The target is a YhcH/YjgK/YiaL family protein from Spirochaetia.

Target sequence: MLFDVLDTMEWYIPLYPLMRQVIGIMDRSLPHDDEPGQYLVDGIKYEVLSYANGKDAEIQQAREDQMHIVLEGEELISLQEDKDPSVVLIATEGRFVIFKAGEYYKSSLQVGSSNVVKKVVFTLTQPQS

Starting minibinder sequence: SSPWERLREVEDRIKSMSLEELLERLNEILRDAIEEGASEEELEEIIRIKQNIINEYLIIKSQ

Here is the predicted structure of the unmutated complex.
């Protein structure tokens, strides 16, 4: 799991070449204006999600390297290692999280009384040519 | 001092830092390395170490 502030996105281009497309899309505010759904823009896939956070959440597995950016609200994210959460953080505006393919995590957890979140999830992996 | 020595100095002090202070210090190191012309391989290594420090910090603060 990779965690940082959005201002640093360009520094991660060597690790994630598709970060160039993420930056371009975010600079245009496309996910902010998008309805919930799946999109393919500039050769990168992203999904816009809007949901109510809960007291508990199902464990999910990242199928590919994926970048989570909160657009509105906030949620608790926990990285699941073995049988217990190992890392817990608040995902909010101005931050990003990248889960590597194969990592297990929980998201959609309540932060205090805040129960609604809008976020975008970018798939950072390209098909092999 | 080298980026790796500066990273170790930050790691030694993580318990006394806020998250915002930690990120500021780590990002200063990475920015300086970029400006000094570090290779792509060196930048990848610096980023890897930086993320390990952030993960260590988050584990400590989750306890």
């Amino acid at each position: 799991m990779l965690f940082d502030v959005l201002d640093t996105m360009e520094w991660y281009i060597p690790l994630y070449p598709l970060m160039r497309q993420v930056i371009g899309i975010m600079d245009r505010s496309l996910p902010h204006d998008d309805e919930p759904g799946q999109y393919l823009v500039d050769g990168i896939k992203y999904e816009v999600l809007s949901y109510a956070n809960g007291k508990d959440a199902e464990i999910q597995q990242a199928r590919e390297d994926q970048m989570h950016i909160v657009l509105e609200g906030e949620e608790l994210i926990s990285l699941q290692e073995d049988k217990d959460p190992s890392v817990v953080l608040i995902a909010t505006e101005g931050r990003f999280v990248i889960f590597k393919a194969g990592e297990y995590y929980k998201s959609s957890l309540q932060v205090g009384s805040s129960n609604v979140v809008k976020k975008v999830v970018f798939t950072l992996t390209q098909p092999q040519s | 001092s080298s980026p790796w020595e500066r990273l170790r100095e930050v790691e030694d002090r993580i318990k006394s830092m806020s998250l915002e202070e930690l990120l500021e210090r780590l990002n200063e190191i990475l920015r300086d390395a970029i400006e000094e012309g570090a290779s792509e391989e060196e930048l990848e290594e610096i980023i890897r170490i930086k993320q390990n420090i952030i993960n260590e910090y988050l584990i400590i603060k989750s306890q």

Every structure and outcome here comes from computation, and no affinity has been measured.

The starting design is the first reference, the best so far. Its N27, in helix 2, hydrogen-bonds to target D4 and lies against target W11. What does N27A do?

Result: Predicted affinity is lower, and the reference stays. Alanine only grazes target T8 and W11, and new contacts elsewhere, including binder L23 with target V5, do not compensate. The loss of the amide's hydrogen bond and packing is the likely cause.

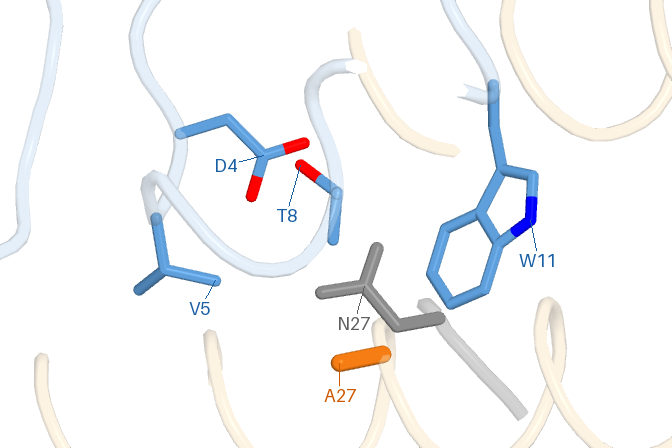
N27A beside target D4, T8 and W11, with the old side chain gray, the new one orange and the target's residues blue. Each close-up shows one of several predicted models, with close polar atoms joined by dashes; only those that persist from model to model count as bonds in the text.

In binder helix 3, I54 rests on target F3, while N55 brushes target M1 and V87. How does I54W/N55V fare?

Result: Computed binding goes down sharply, and the model cannot place the binder reliably. Tryptophan may be too bulky beside target F3, though valine could share the blame. Both mutations are dropped.

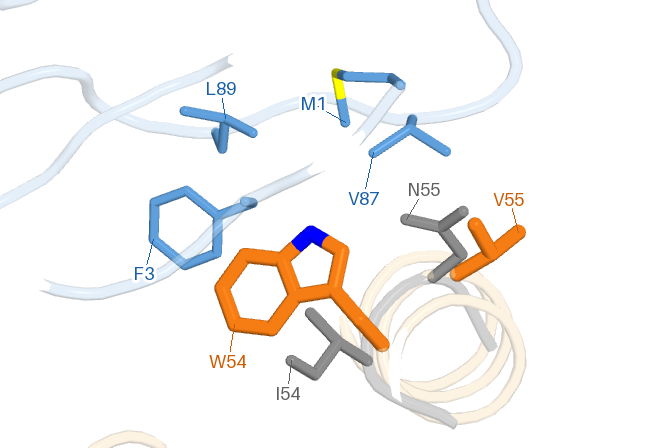
I54W/N55V overlaid on the reference pose, with target M1, F3 and V87.

Binder helix 2 meets target F3 through L19 and target W11 through R31. What happens with L19I/R31E?

Result: The variant underperforms in silico and is set aside. I19 still reaches target F3, but E31 makes no lasting contact, and binder N27 loses target D4 and W11. Arginine's long chain may cover the indole ring better than glutamate can, although this trial cannot separate the mutations.

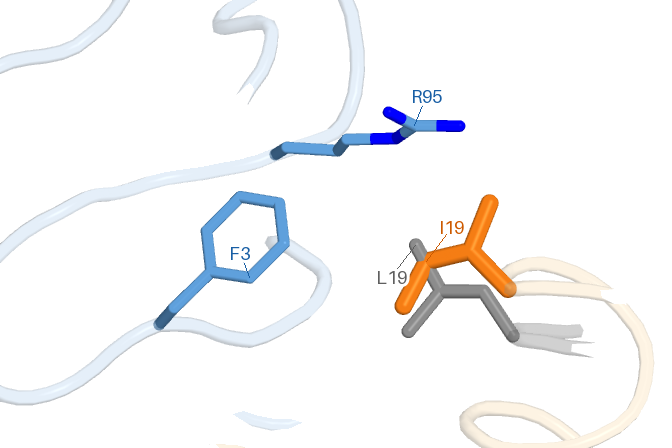
L19I with target F3 and R95.

Binder L23, in helix 2, skims target F3, D4 and V5, and E40, in helix 3, leans on target P14. What comes of L23F/E40P?

Result: Predicted affinity rises, making this the reference. F23 settles against all three residues that leucine skimmed, while P40 has no steady partner. Binder N27 also gains target T8, and binder L58 gains target F3. The aromatic ring plausibly fills space that leucine left open, though proline may contribute too.

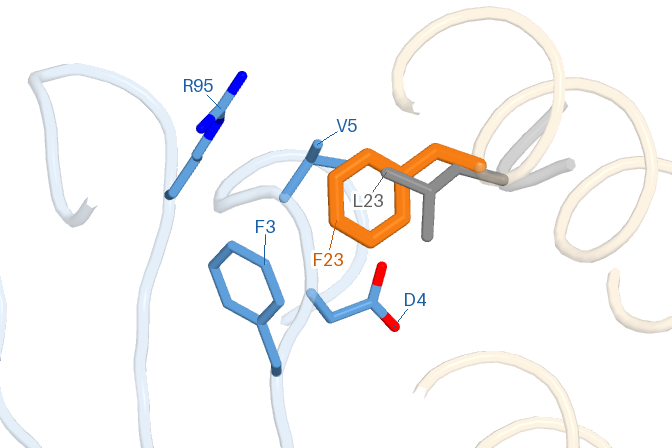
L23F among target F3, D4, V5 and R95.

Binder L19 and F23 both touch target F3, with F23 extending to target D4 and V5. What is the effect of L19A/F23A?

Result: The variant is much less likely to bind, by the model, and has no dependable pose. Two methyl groups probably leave much of the nonpolar surface around target F3 uncovered. The reference is unchanged.

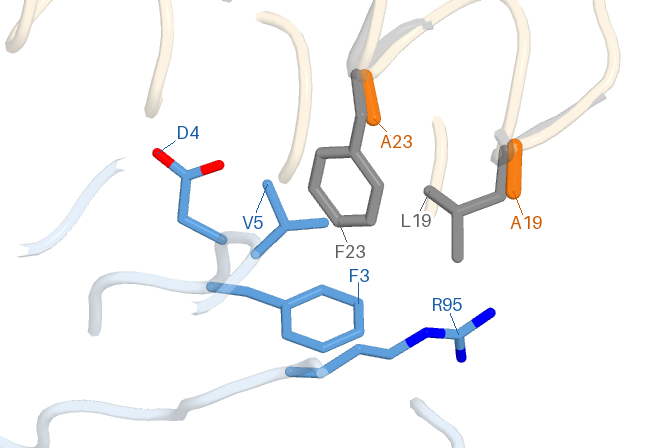
L19A/F23A overlaid on the reference pose, near target F3, D4 and V5.

Binder L30, in helix 2, sits against target W11. How does the model respond to L30E?

Result: Predicted affinity falls steeply, with no convincing placement of the binder, so leucine stays. Glutamate likely trades a hydrophobic contact for a charge that is costly to bury against the indole.

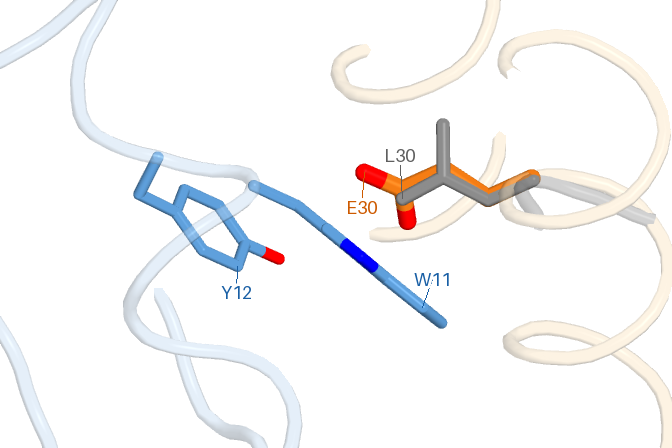
L30E overlaid on the reference pose, beside target W11 and Y12.

Binder R31 lies on target W11, and L58, in helix 3, spans target F3, V87 and L89. Where does R31E/L58V lead?

Result: Computed binding goes down a long way, and neither mutation is kept. E31 touches target W11 this time, and V58 retains target F3 and V87 but loses L89. Valine's shorter reach may matter, as may the charge reversal, but that small change in contacts hardly explains so large a drop.

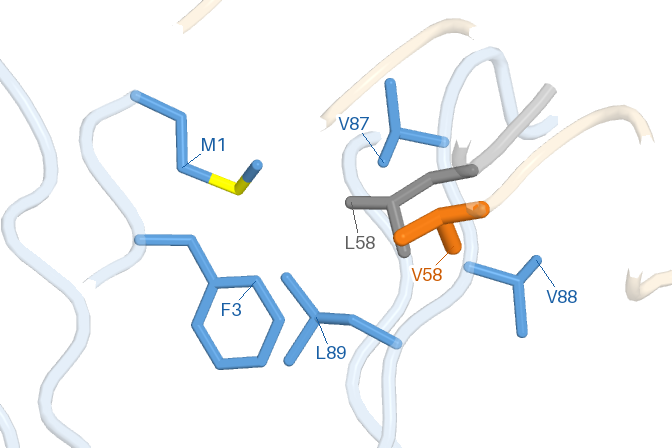
L58V with target F3, V87 and L89.

Binder L30 contacts target W11, while K50, in helix 3, forms a salt bridge with target D4 and a hydrogen bond with target Y12. What about L30W/K50I?

Result: This pair underperforms badly in silico, yielding no trustworthy pose, and is discarded. Isoleucine can make neither of lysine's polar bonds, and tryptophan may crowd target W11. Either could be responsible.

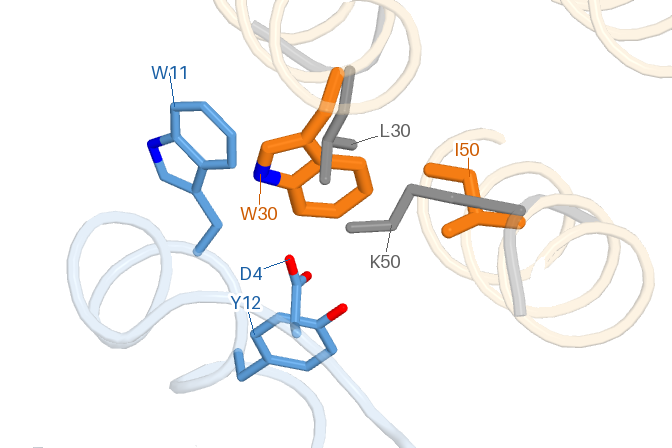
L30W/K50I overlaid on the reference pose, with target D4, W11 and Y12.

Binder N27 now hydrogen-bonds to target D4 and touches target T8 and W11, the last shared with binder L30. What does N27A/L30E do?

Result: Predicted affinity is far lower, and the binder's position is uncertain. Each mutation was unfavorable alone, and together they probably strip much of the cover from target W11. The reference stands.

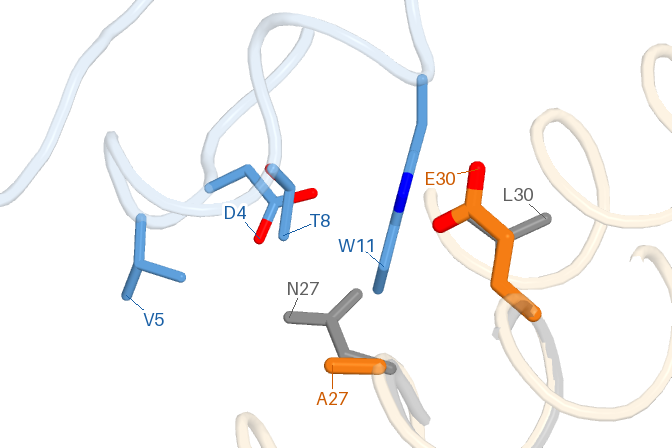
N27A/L30E overlaid on the reference pose, near target D4, T8 and W11.

Binder F23 covers target F3, D4 and V5, and binder L30 meets target W11. How does F23L/L30I compare?

Result: By the model, it is less likely to bind, and it goes no further. I30 keeps target W11, but L23 only skims its neighbors again, and binder N27 loses target D4 and T8. Since P40 is still present, this supports a role for the ring at position 23, with the caveat that position 30 changes too.

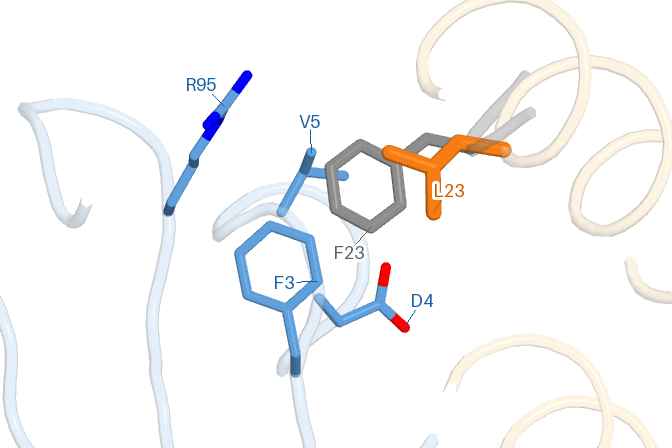
F23L among target F3, D4, V5 and R95.

Binder W4, in helix 1, has no regular contact with the target, and N55, in helix 3, just reaches target M1. What follows from W4Y/N55F?

Result: The variant outperforms the reference in silico and replaces it. Y4 also stays off the target, whereas F55 nestles against target M1, L79 and V87. Covering this hydrophobic patch with a ring is the likelier explanation, though neither mutation is tested alone.

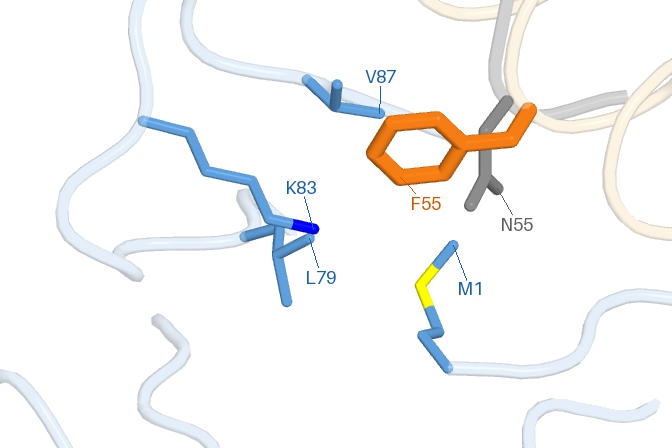
N55F with target M1, L79, K83 and V87.

Binder E44, in helix 3, rests against target L15. What does E44I change?

Result: Computed binding goes up, and I44 joins the reference. Isoleucine contacts target P14 instead, while binder I47 also lets go of target L15. The contacts alone do not explain the gain, but removing a charge from beside these nonpolar residues may help.

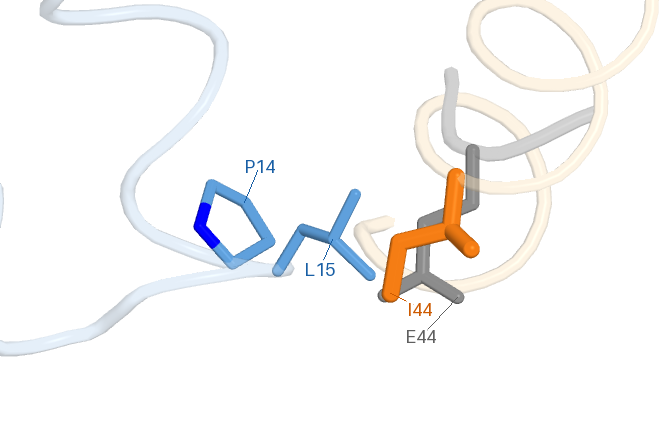
E44I beside target P14 and L15.

Binder L58 still spans target F3, V87 and L89. What does L58V do by itself?

Result: Predicted affinity falls, so leucine remains. Valine again holds target F3 and V87 but misses L89, suggesting that it is too short. The drop is smaller than with R31E/L58V, hinting that R31E added to that loss, although the reference has since changed.

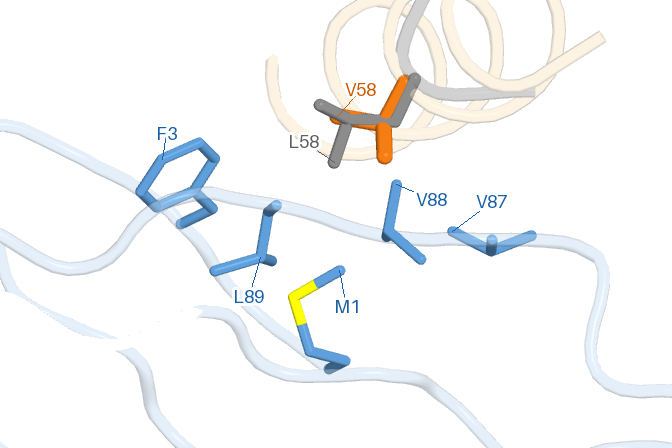
L58V near target M1, F3, V87 and L89.

Binder F23 lies over target F3, D4 and V5. Binder Q51, in helix 3, touches target L2 and hydrogen-bonds to target Y12 and the backbone of target F3. How does F23R/Q51L turn out?

Result: It is far less likely to bind, by the model, which finds no reliable arrangement. Leucine cannot replace glutamine's hydrogen bonds, and arginine brings charge to a largely nonpolar spot, so both are plausible causes. Neither is retained.

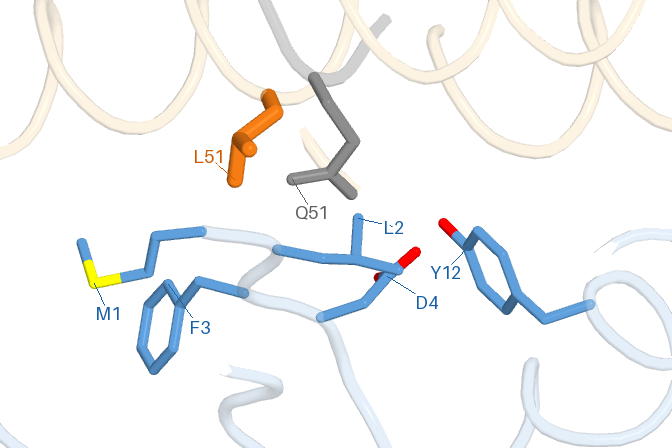
Q51L with target L2, F3 and Y12.

Binder P40 lightly touches target P14, and binder L58 reaches target F3, V87 and L89. What happens with P40S/L58Q?

Result: Computed binding goes down, leaving the reference in place. S40 makes fuller contact with target P14, but Q58, like valine, keeps target F3 and V87 while losing L89. A polar amide probably suits this hydrophobic patch poorly, though serine's share is unknown.

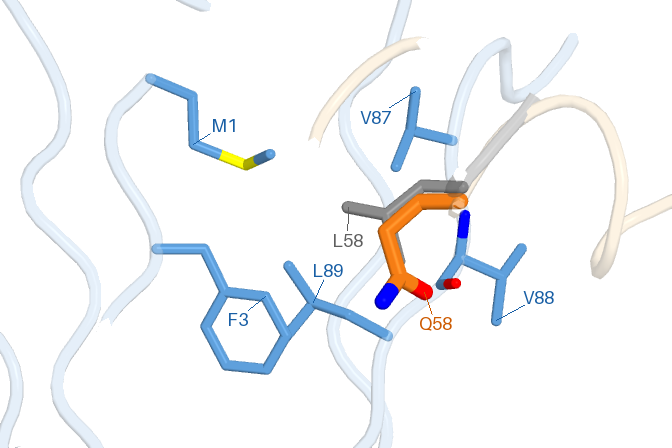
L58Q beside target F3, V87 and L89.

Binder F23 contacts target F3, D4 and V5, and binder R31 contacts target W11. What is the effect of the chemically conservative F23M/R31K?

Result: Predicted affinity is much lower, and the pair is rejected. K31 still meets target W11, but M23 misses target V5. In addition, binder F55 loses target M1, and binder L58 loses target F3. Flexible methionine may brace the interface less well than a ring, and lysine lacks arginine's flat guanidinium group; their effects cannot be separated.

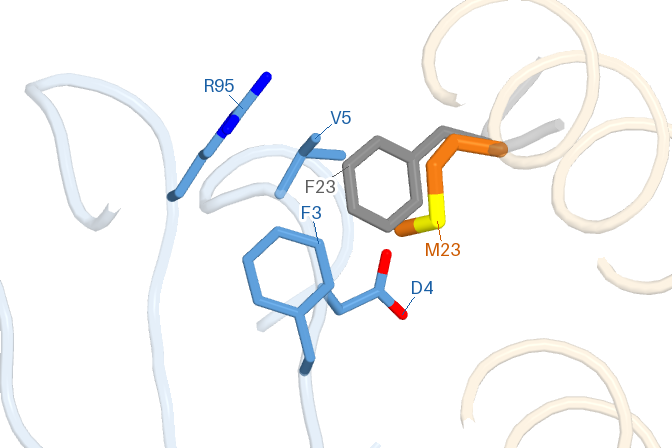
F23M among target F3, D4, V5 and R95.

Binder E20, in helix 2, forms a salt bridge with target R95, and binder I44 sits on target P14. How does E20Q/I44M fare?

Result: It underperforms in silico and is not adopted. M44 reaches both target P14 and L15, and binder I47 gains target W11, but Q20 has no stable contact and binder N27 loses target T8. Losing the salt bridge may outweigh the added packing, though methionine could itself be unfavorable.

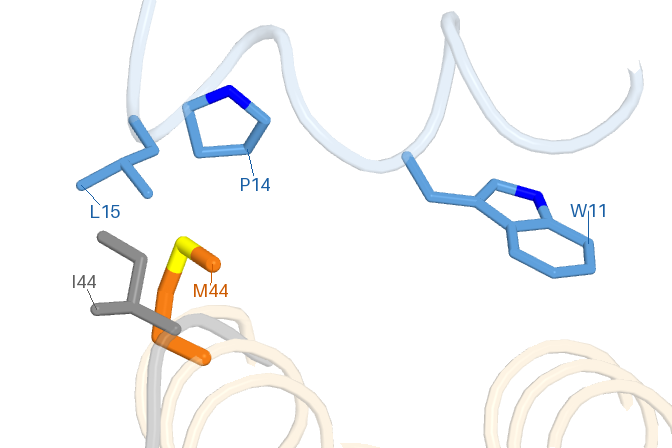
I44M with target W11, P14 and L15.

The best design overall is the reference established by E44I. It carries W4Y/L23F/E40P/E44I/N55F, has a confidently modelled interface, and far outperforms the starting design in silico.

Final sequence: SSPYERLREVEDRIKSMSLEELFERLNEILRDAIEEGASPEELIEIIRIKQNIIFEYLIIKSQ

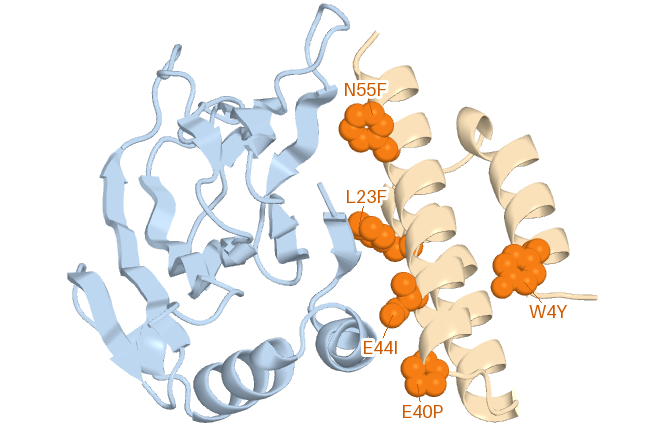
The whole final complex, with the target pale blue, the binder pale orange and the side chains that differ from the start as orange spheres.

What does this target want from a binder? The predictions favor well-fitted hydrophobic coverage from helices 2 and 3. Binder L19, F23, I54 and L58 surround target F3, with an aromatic ring preferred at 23 and leucine at 58 to reach target L89. Binder F55 covers target M1, L79 and V87, and isoleucine is favored over glutamate at 44, beside target P14. Target W11 takes binder L30 and I34, along with N27 and the long side chain of R31.

The favored designs also keep specific polar partners: binder N27 and K50 for target D4, binder K50 and Q51 for target Y12, binder Q51 and S62 for the backbone of target F3 and V88 respectively, and binder E20 for target R95.

The clearest things to avoid, from single mutations, are alanine at binder position 27, glutamate at 30 and valine at 58. Paired mutations argue, less directly, against giving up the ring at 23 or the arginine at 31, placing tryptophan at 30 or 54, making 58 polar, and removing the charge at 20 or the polar groups at 50 and 51.